Reshaping a nanobody against Wolbachia RuvA

The target is the Holliday junction branch migration complex subunit RuvA from Wolbachia sp. subsp. Brugia malayi: MIGNLSGTVDEVYGDHIILNVNDVGYIIYLSAKALNVCYIGSKIKLLIETCANNRENTTQLYGFINKEEQSCLRLLVKVSGVSYKTAMSILSKLTPEQLFLAIMNEDKIALKISGLGPKLINRIITELSGKVSKLETNNNNFYPINEDAVSALINLGYEKTKVYDTIKKYKPNLDTKDIIRTALKELSNYEIDIMQ

The starting nanobody, numbered sequentially along its chain, is: QVQLVESGGGSVQAGGSLRLSCAASGSISSLGNKAWFRQAPGKGREGVAVINRAGETADAVKGRFTISQDNAKNTLYLQMNSLKPEDTAMYYCAASEEYVGLDTAFSPSEYDYWGQGTQVTVSS

Structure prediction before any mutation:
């Protein structure tokens, strides 16, 4: 499991770079936005998602400049038919905010990206509309729900719908452990209240 | 090695404005990230504004401070508006060669080069 990589850009290609980390050249797939800040010789720190390709028995590394884009990829790949490459193509065309606006407004035209057919676009909108939250104090600030925190709370025995309803209210900059800690306090209080 | 020298600190009444400058001994355009940090007595250093090599910026004071840079002068600026007494602190200019995301750029551990600081005092 690789969380992040820091290194020097050795080579730049159309959808990936070779990042030199202590004389090891990693192939890292990037969005177009991330590629635009990479030039040969530049130093960069990337957040990493590891993708196992069981068909080819290979491992691919996907890189992100910020956690918001990484969270968007994690959300997108949960939709049936959305590969890591497809998710990166979406993030190359849309910012996280633009993506969430398109989902919430059912804006299929904004999602017409190479490799996305109408059925897949509809599936993205339908499956993700309940997993995007908006903070009332910032009208255009959308964010994905932390699915790692959801999975942890479901594994602890909390009901899925209640977990999502509880977590969607939280600020997007919280770490997974802080989200779990805060949600446990709230869910425990709810159980106490209903037992009375 | 890049040297950073802050200037423009001083005393100001609440509601006032100040502009801090940070002169760099080398090219600031080649640096991955630049930032202003502050430290009040008894507290840790906290990032207040960041700017990256792509020209993207963020701040931690709800838009009251604006970071900018002048590549021709090798100078980083912090425009501080609507100053409050809680803004009283020693202000530090910082830079790193590594490009990191804006959220990560608020961590002081991401910075290699630091100025000596300039004092800002905001009186009621």
């Amino acid at each position: 499991m690789i969380g992040n990589l820091s290194g020097t850009v050795d080579e730049v290609y159309g959808d990936h770079i070779i990042l030199n980390v202590n004389d090891v050249g990693y192939i890292i797939y990037l969005s177009a936005k991330a590629l635009n800040v990479c030039y040969i010789g530049s130093k960069i720190k990337l957040l990493i998602e590891t993708c196992a390709n069981n068909r080819e028995n290979t491992t691919q590394l996907y890189g992100f400049i910020n956690k918001e884009e990484q969270s968007c990829l994690r959300l997108l790949v949960k939709v049936s038919g959305v590969s890591y490459k497809t998710a990166m193509s979406i993030l190359s065309k849309l910012t996280p905010e633009q993506l969430f606006l398109a989902i919430m407004n059912e804006d299929k035209i904004a999602l017409k990206i190479s490799g996305l057919g109408p059925k897949l676009i509809n599936r993205i909108i339908t499956e993700l509309s309940g997993k995007v939250s908006k903070l009332e104090t910032n009208n255009n600030n959308f964010y994905p729900i932390n699915e790692d925190a959801v999975s942890a709370l479901i594994n602890l025995g909390y009901e899925k719908t209640k977990v999502y309803d509880t977590i969607k209210k939280y600020k997007p900059n919280l770490d997974t452990k802080d989200i779990i800690r805060t949600a446990l306090k709230e869910l425990s209080n709810y159980e106490i209240d209903i037992m009375q | 090695q890049v040297q950073l020298v802050e200037s423009g600190g001083g005393s100001v009444q609440a509601g006032g404005s100040l502009r801090l400058s940070c002169a760099a001994s080398g090219s600031i355009s080649s640096l991955g990230n630049k930032a202003w940090f502050r430290q009040a007595p008894g507290k840790g250093r906290e990032g207040v504004a960041v700017i990256n090599r792509a020209g993207e910026t963020a701040d931690a004071v709800k838009g009251r401070f604006t970071i900018s840079q002048d590549n021709a002068k090798n100078t980083l600026y912090l425009q501080m508006n609507s100053l409050k007494p809680e803004d009283t602190a020693m202000y530090y200019c910082a830079a790193s060669e590594e490009y990191v995301g804006l959220d990560t750029a608020f961590s002081p551990s991401e910075y290699d080069y630091w100025g000596q600081g300039t004092q800002v005092t905001v009186s009621s």

All structures and binding outcomes here are computed predictions, not measurements.

The first mutant swaps the nanobody's serine 30 to lysine, in CDR1. Per the model, this probably leaves recognition of the target intact. Serine only grazes the target's Tyr39, and the longer, charged lysine does no more. Ser30 stays.

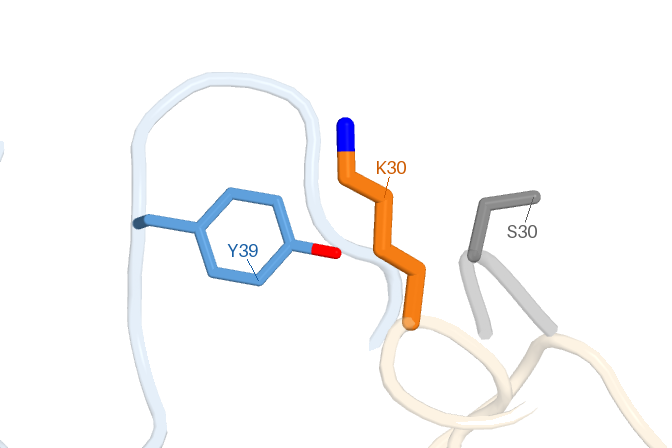
Serine 30 to lysine beside the target's Tyr39, with the old side chain gray, the new one orange and target residues blue. In every panel, a dashed line is a polar contact in that particular model; the text counts only contacts that most of the models share.

Next come two CDR3 swaps, tyrosine 99 to arginine and glycine 101 to tyrosine. Predicted affinity goes down sharply. Tyr99 rests against the target's Val37, Ile44 and Ile65 and forms backbone hydrogen bonds with its Lys43 and Lys45, while Gly101 brushes Ile65. The mutant cannot be placed reliably. A charge on that greasy patch or bulk at 101 could be responsible, and neither swap is kept.

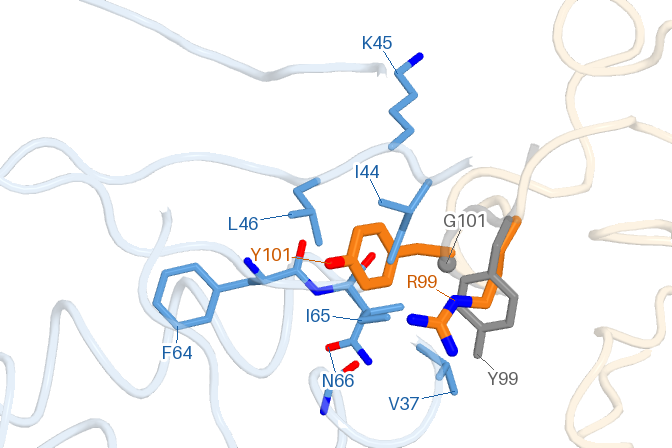
Tyrosine 99 to arginine and glycine 101 to tyrosine, laid onto the earlier pose near the target's Val37, Ile44, Ile65 and Asn66.

With alanine 54 to leucine, in CDR2, modelled engagement of the target wanes dramatically. Alanine just reaches the target's Val37, whereas leucine leaves the nanobody without a convincing position. There may be too little room for a larger side chain, even a hydrophobic one.

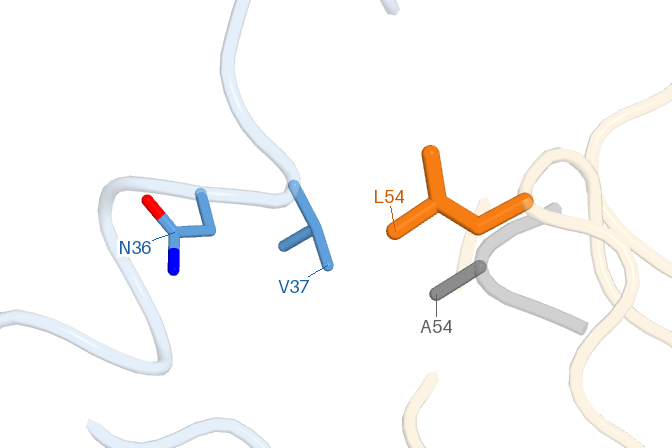
Alanine 54 to leucine beside the target's Asn36 and Val37.

Swapping glycine 101 to valine probably impairs recognition severely, according to the model. Glycine's light touch on the target's Ile65 gives way to an uncertain complex. The loop may need glycine's small size or its unusual backbone freedom, and valine offers neither.

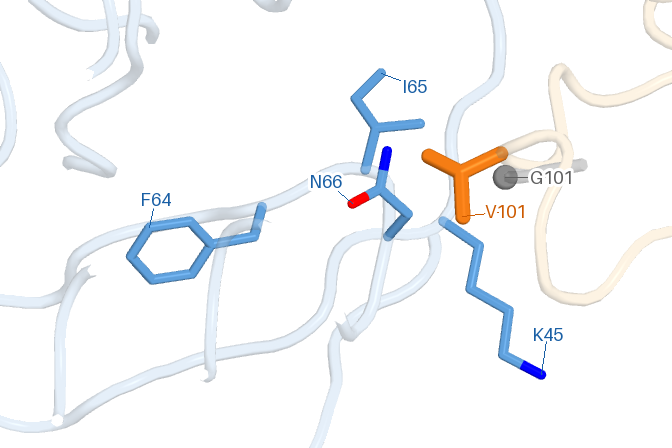
Glycine 101 to valine, laid onto the earlier pose near the target's Lys45, Phe64, Ile65 and Asn66.

Under tyrosine 99 to asparagine plus aspartate 103 to leucine, computed affinity drops steeply, and no dependable arrangement emerges. The nanobody's Asp103 has no consistent partner in the starting design, so suspicion falls on losing the ring that covers the target's Val37, Ile44 and Ile65. The pair cannot settle that, however.

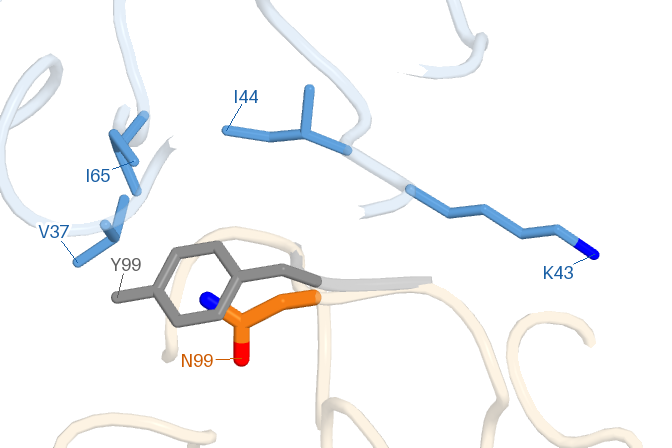
Tyrosine 99 to asparagine, laid onto the earlier pose with the target's Val37, Lys43, Ile44 and Ile65.

With tyrosine 99 to leucine, predicted engagement intensifies greatly. Leucine keeps the backbone hydrogen bonds to the target's Lys43 and Lys45 and nestles against Val37 and Ile44, though it gives up Ile65. Elsewhere, the nanobody's Glu56 and the backbone of its Leu102 gain hydrogen bonds to the target's Asn66. There are apparent costs: Glu56 approaches the target's similarly charged Glu69, and the nanobody's Glu110 loses its salt bridge to Lys45. A smaller hydrophobic side chain plausibly lets the whole interface settle differently. This becomes the best design so far.

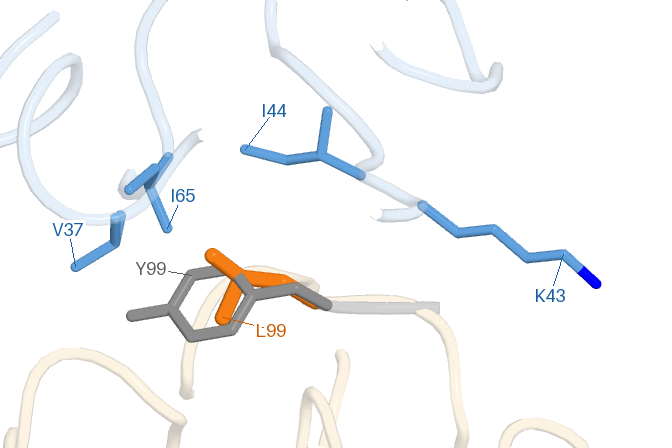
Tyrosine 99 to leucine among the target's Val37, Lys43, Ile44 and Ile65.

The next mutant adds glutamate 98 to methionine and serine 107 to aspartate, both in CDR3. Per the model, the pair probably enhances recognition. Glu98 hydrogen-bonds to the target's Ser6 and lies along its Lys43, Ile44 and Lys45. Methionine loses the bond but leans on all of these residues, and a flexible nonpolar chain may suit the lysines' hydrocarbon stems. Position 107 has no lasting contact either way, and the nanobody's Asp103 loses its packing and salt bridge with the target's Lys67. Neither swap can take sole credit, and both are carried forward.

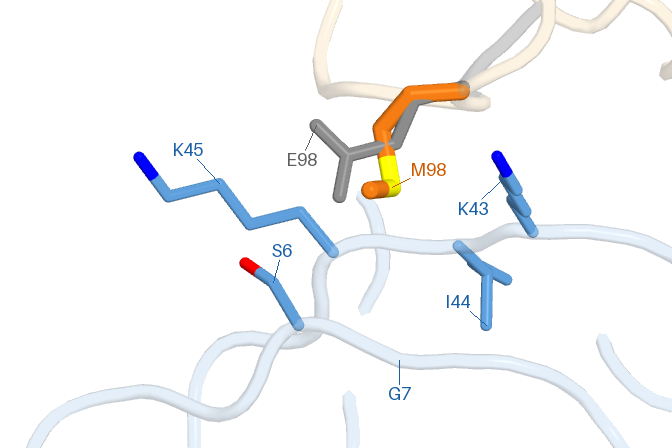
Glutamate 98 to methionine beside the target's Ser6, Gly7, Lys43, Ile44 and Lys45.

Under threonine 104 to valine, expected affinity holds steady. Neither side chain makes a stable contact from this CDR3 position. The nanobody's Asp103 is no longer close to the target's negative Glu68, but that brings no evident benefit, so Thr104 remains.

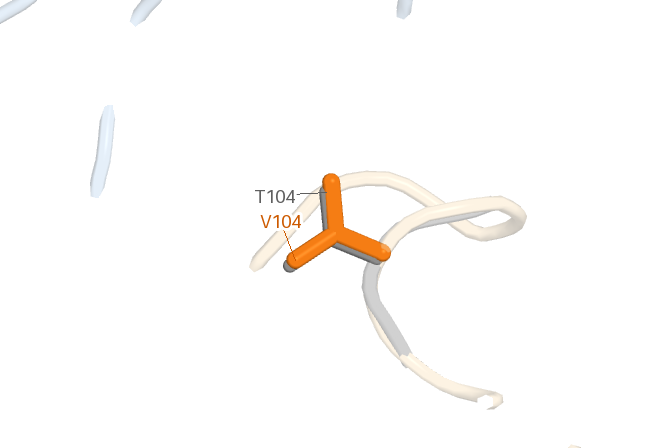
Threonine 104 to valine, with no target residue near enough to draw.

With alanine 54 to glycine, modelled engagement strengthens. Glycine skims the target's Val37 just as alanine does, but the nanobody's Leu99 now also presses against the target's Ile65. Together with the leucine result at 54, this suggests that less bulk here permits a closer fit. Gly54 joins the best design so far.

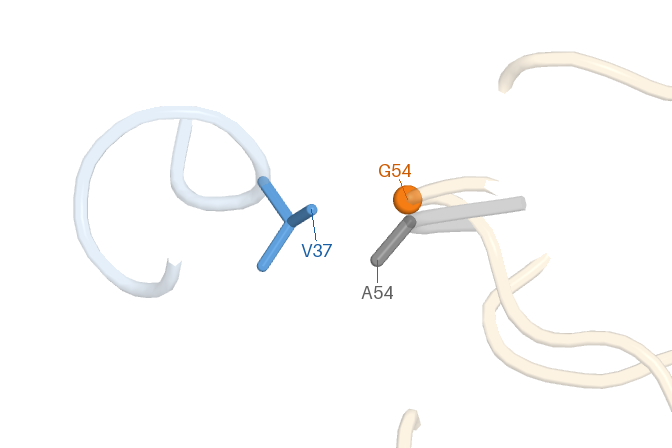
Alanine 54 to glycine beside the target's Val37.

Combining glycine 101 to methionine with aspartate 103 to asparagine is predicted to impair recognition badly. Methionine reaches the target's Leu47 and Lys67, where glycine only brushes Ile65 and Asn66, and position 103 stays in faint contact with the target's Asn173. Meanwhile, the nanobody's Glu56 and Leu102 lose their hydrogen bonds to Asn66, and Glu56 moves away from the target's Glu69. The new packing seems to come at the expense of a more useful arrangement.

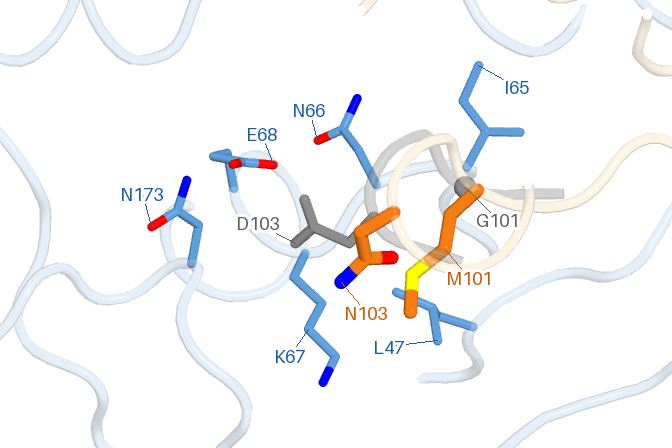
Glycine 101 to methionine and aspartate 103 to asparagine near the target's Leu47, Ile65, Asn66, Lys67 and Asn173.

Under glutamate 97 to aspartate and leucine 99 to arginine, predicted affinity plunges, and the model cannot settle on a complex. Glu97 by now hardly meets the target's Lys43, while Leu99 covers its Val37, Ile44 and Ile65. Arginine on that nonpolar surface is the likelier culprit, although this pair does not isolate it.

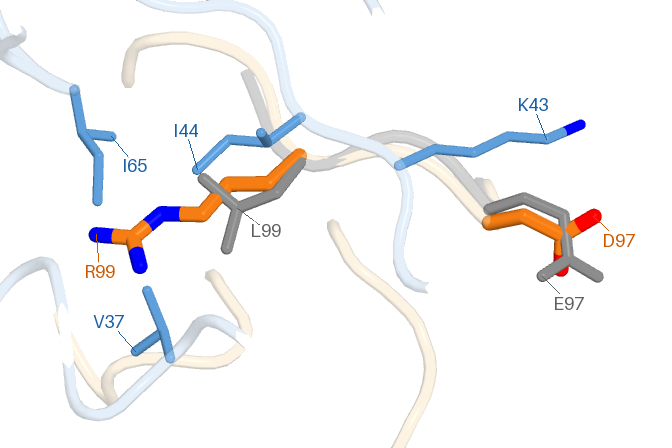
Glutamate 97 to aspartate and leucine 99 to arginine, laid onto the earlier pose with the target's Val37, Lys43, Ile44 and Ile65.

With valine 100 to glutamate, computed engagement wanes. Both residues lie against the target's Lys45, but glutamate forms no salt bridge with it. The nanobody's Gly101 gains a backbone hydrogen bond to the target's Ile65, and its Asp103 meets the target's Lys67. In exchange, Met98 loses the target's Ser6 and Leu99 loses Ile65, which may matter more. Val100 stays.

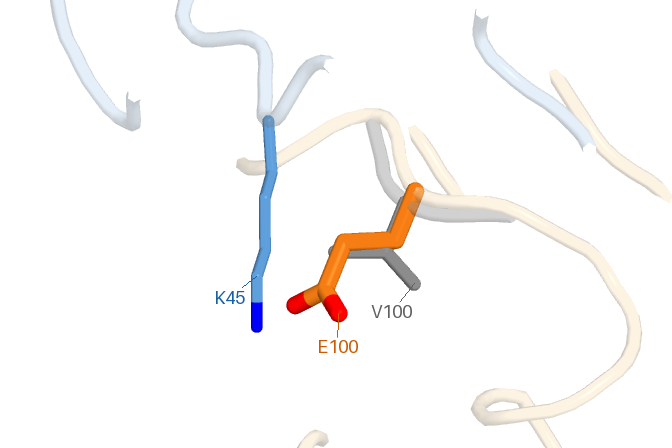
Valine 100 to glutamate beside the target's Lys45.

Per the model, leucine 99 to aspartate probably does major harm to recognition. Leucine's seat on the target's Val37, Ile44 and Ile65 gives way to no trustworthy placement at all. Burying a charge against hydrophobic side chains is costly, which likely outweighs any attraction to the target's nearby lysines.

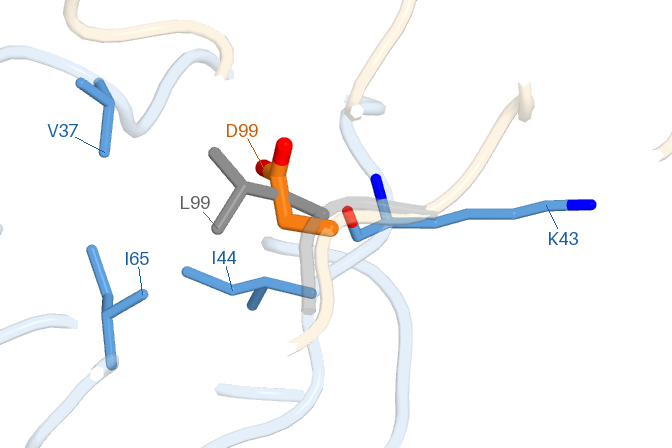
Leucine 99 to aspartate, laid onto the earlier pose with the target's Val37, Lys43, Ile44 and Ile65.

Under leucine 99 to asparagine, expected affinity falls a long way. The backbone hydrogen bonds to the target's Lys43 and Lys45 survive, but the side-chain contacts with its Val37, Ile44 and Ile65 vanish. The nanobody's Glu56 also leaves the vicinity of the target's Glu69. Backbone pairing apparently needs hydrophobic packing alongside it.

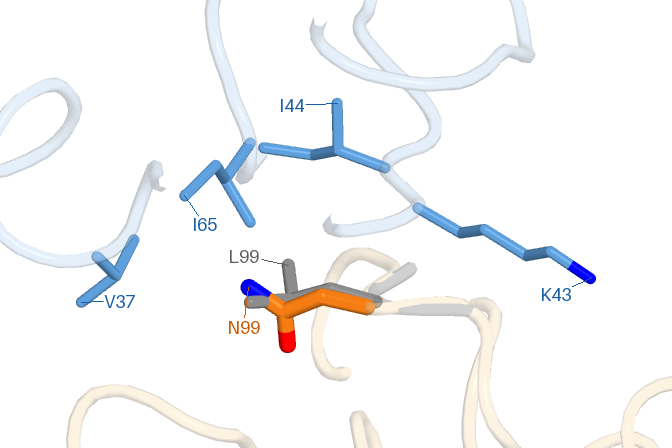
Leucine 99 to asparagine among the target's Val37, Lys43, Ile44 and Ile65.

With leucine 99 to isoleucine, modelled engagement weakens sharply. Isoleucine touches the same target residues and keeps the same backbone bonds, so the contacts do not explain the result. Its branch sits closer to the backbone, which might make the fit less comfortable.

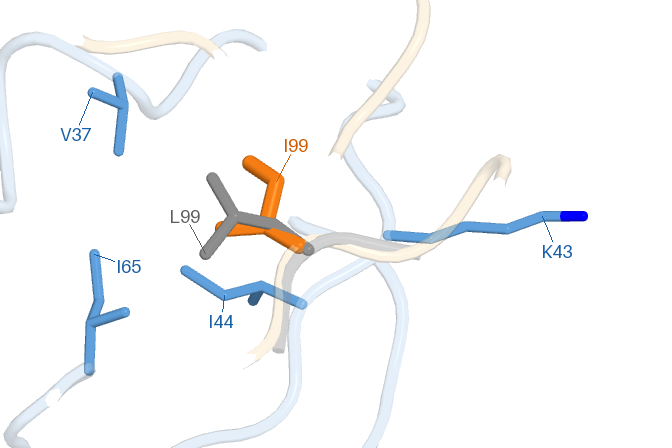
Leucine 99 to isoleucine among the target's Val37, Lys43, Ile44 and Ile65.

Swapping glutamate 56 to tyrosine, in CDR2, probably impairs recognition greatly, the model predicts. Glutamate hydrogen-bonds to the target's Asn66 despite sitting near its Glu69. Tyrosine removes that pairing of like charges, but loses the bond and only glances off the target's Lys33. The bond may be worth more than the repulsion costs, or the ring may simply not fit.

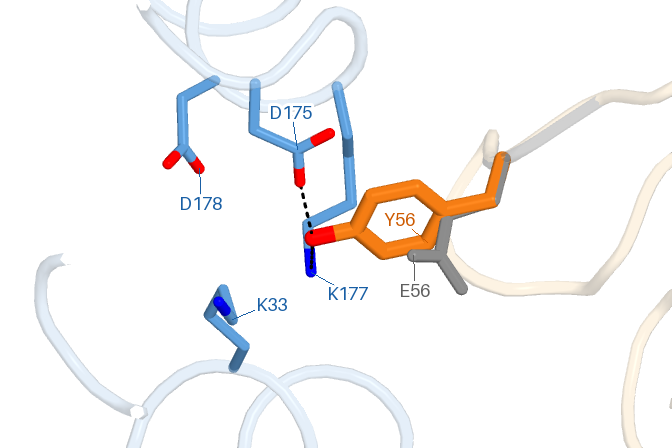
Glutamate 56 to tyrosine, with the old binder laid onto the new pose near the target's Lys33, Asp175, Lys177 and Asp178.

The best design overall carries alanine 54 to glycine, glutamate 98 to methionine, tyrosine 99 to leucine and serine 107 to aspartate. It is predicted to bind far better than the start, with a confidently modelled interface.

Its sequence is: QVQLVESGGGSVQAGGSLRLSCAASGSISSLGNKAWFRQAPGKGREGVAVINRGGETADAVKGRFTISQDNAKNTLYLQMNSLKPEDTAMYYCAASEMLVGLDTAFDPSEYDYWGQGTQVTVSS

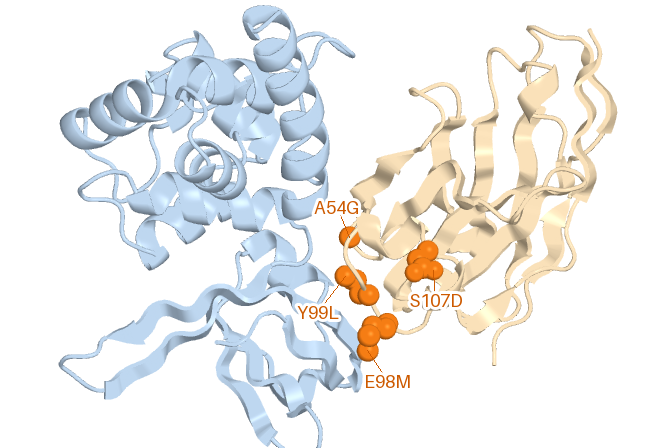
The final complex, with the target pale blue, the nanobody pale orange and side chains that differ from the start as orange spheres.

The predictions favor a binder whose CDR3 pairs its backbone with the target's strand at Lys43 and Lys45 while covering the hydrophobic patch of Val37, Ile44 and Ile65. Nanobody position 99 does both jobs, and leucine does them best among the residues tried. Beside it, valine is preferred to glutamate at 100, and methionine appears to suit 98, though it is tested only together with Asp107.

Around this core, the favored design hydrogen-bonds to the target's Asn66 through Glu56 and the Leu102 backbone. Its Arg53, never varied, bonds to the backbone of the target's Val37 and rests on Tyr39, which also takes a hydrogen bond from the nanobody's Ser30 backbone. The predictions favor glycine at nanobody positions 54 and 101, and argue against bulk at either, against tyrosine at 56, and against charged or small polar residues at 99, where even isoleucine is a poor substitute.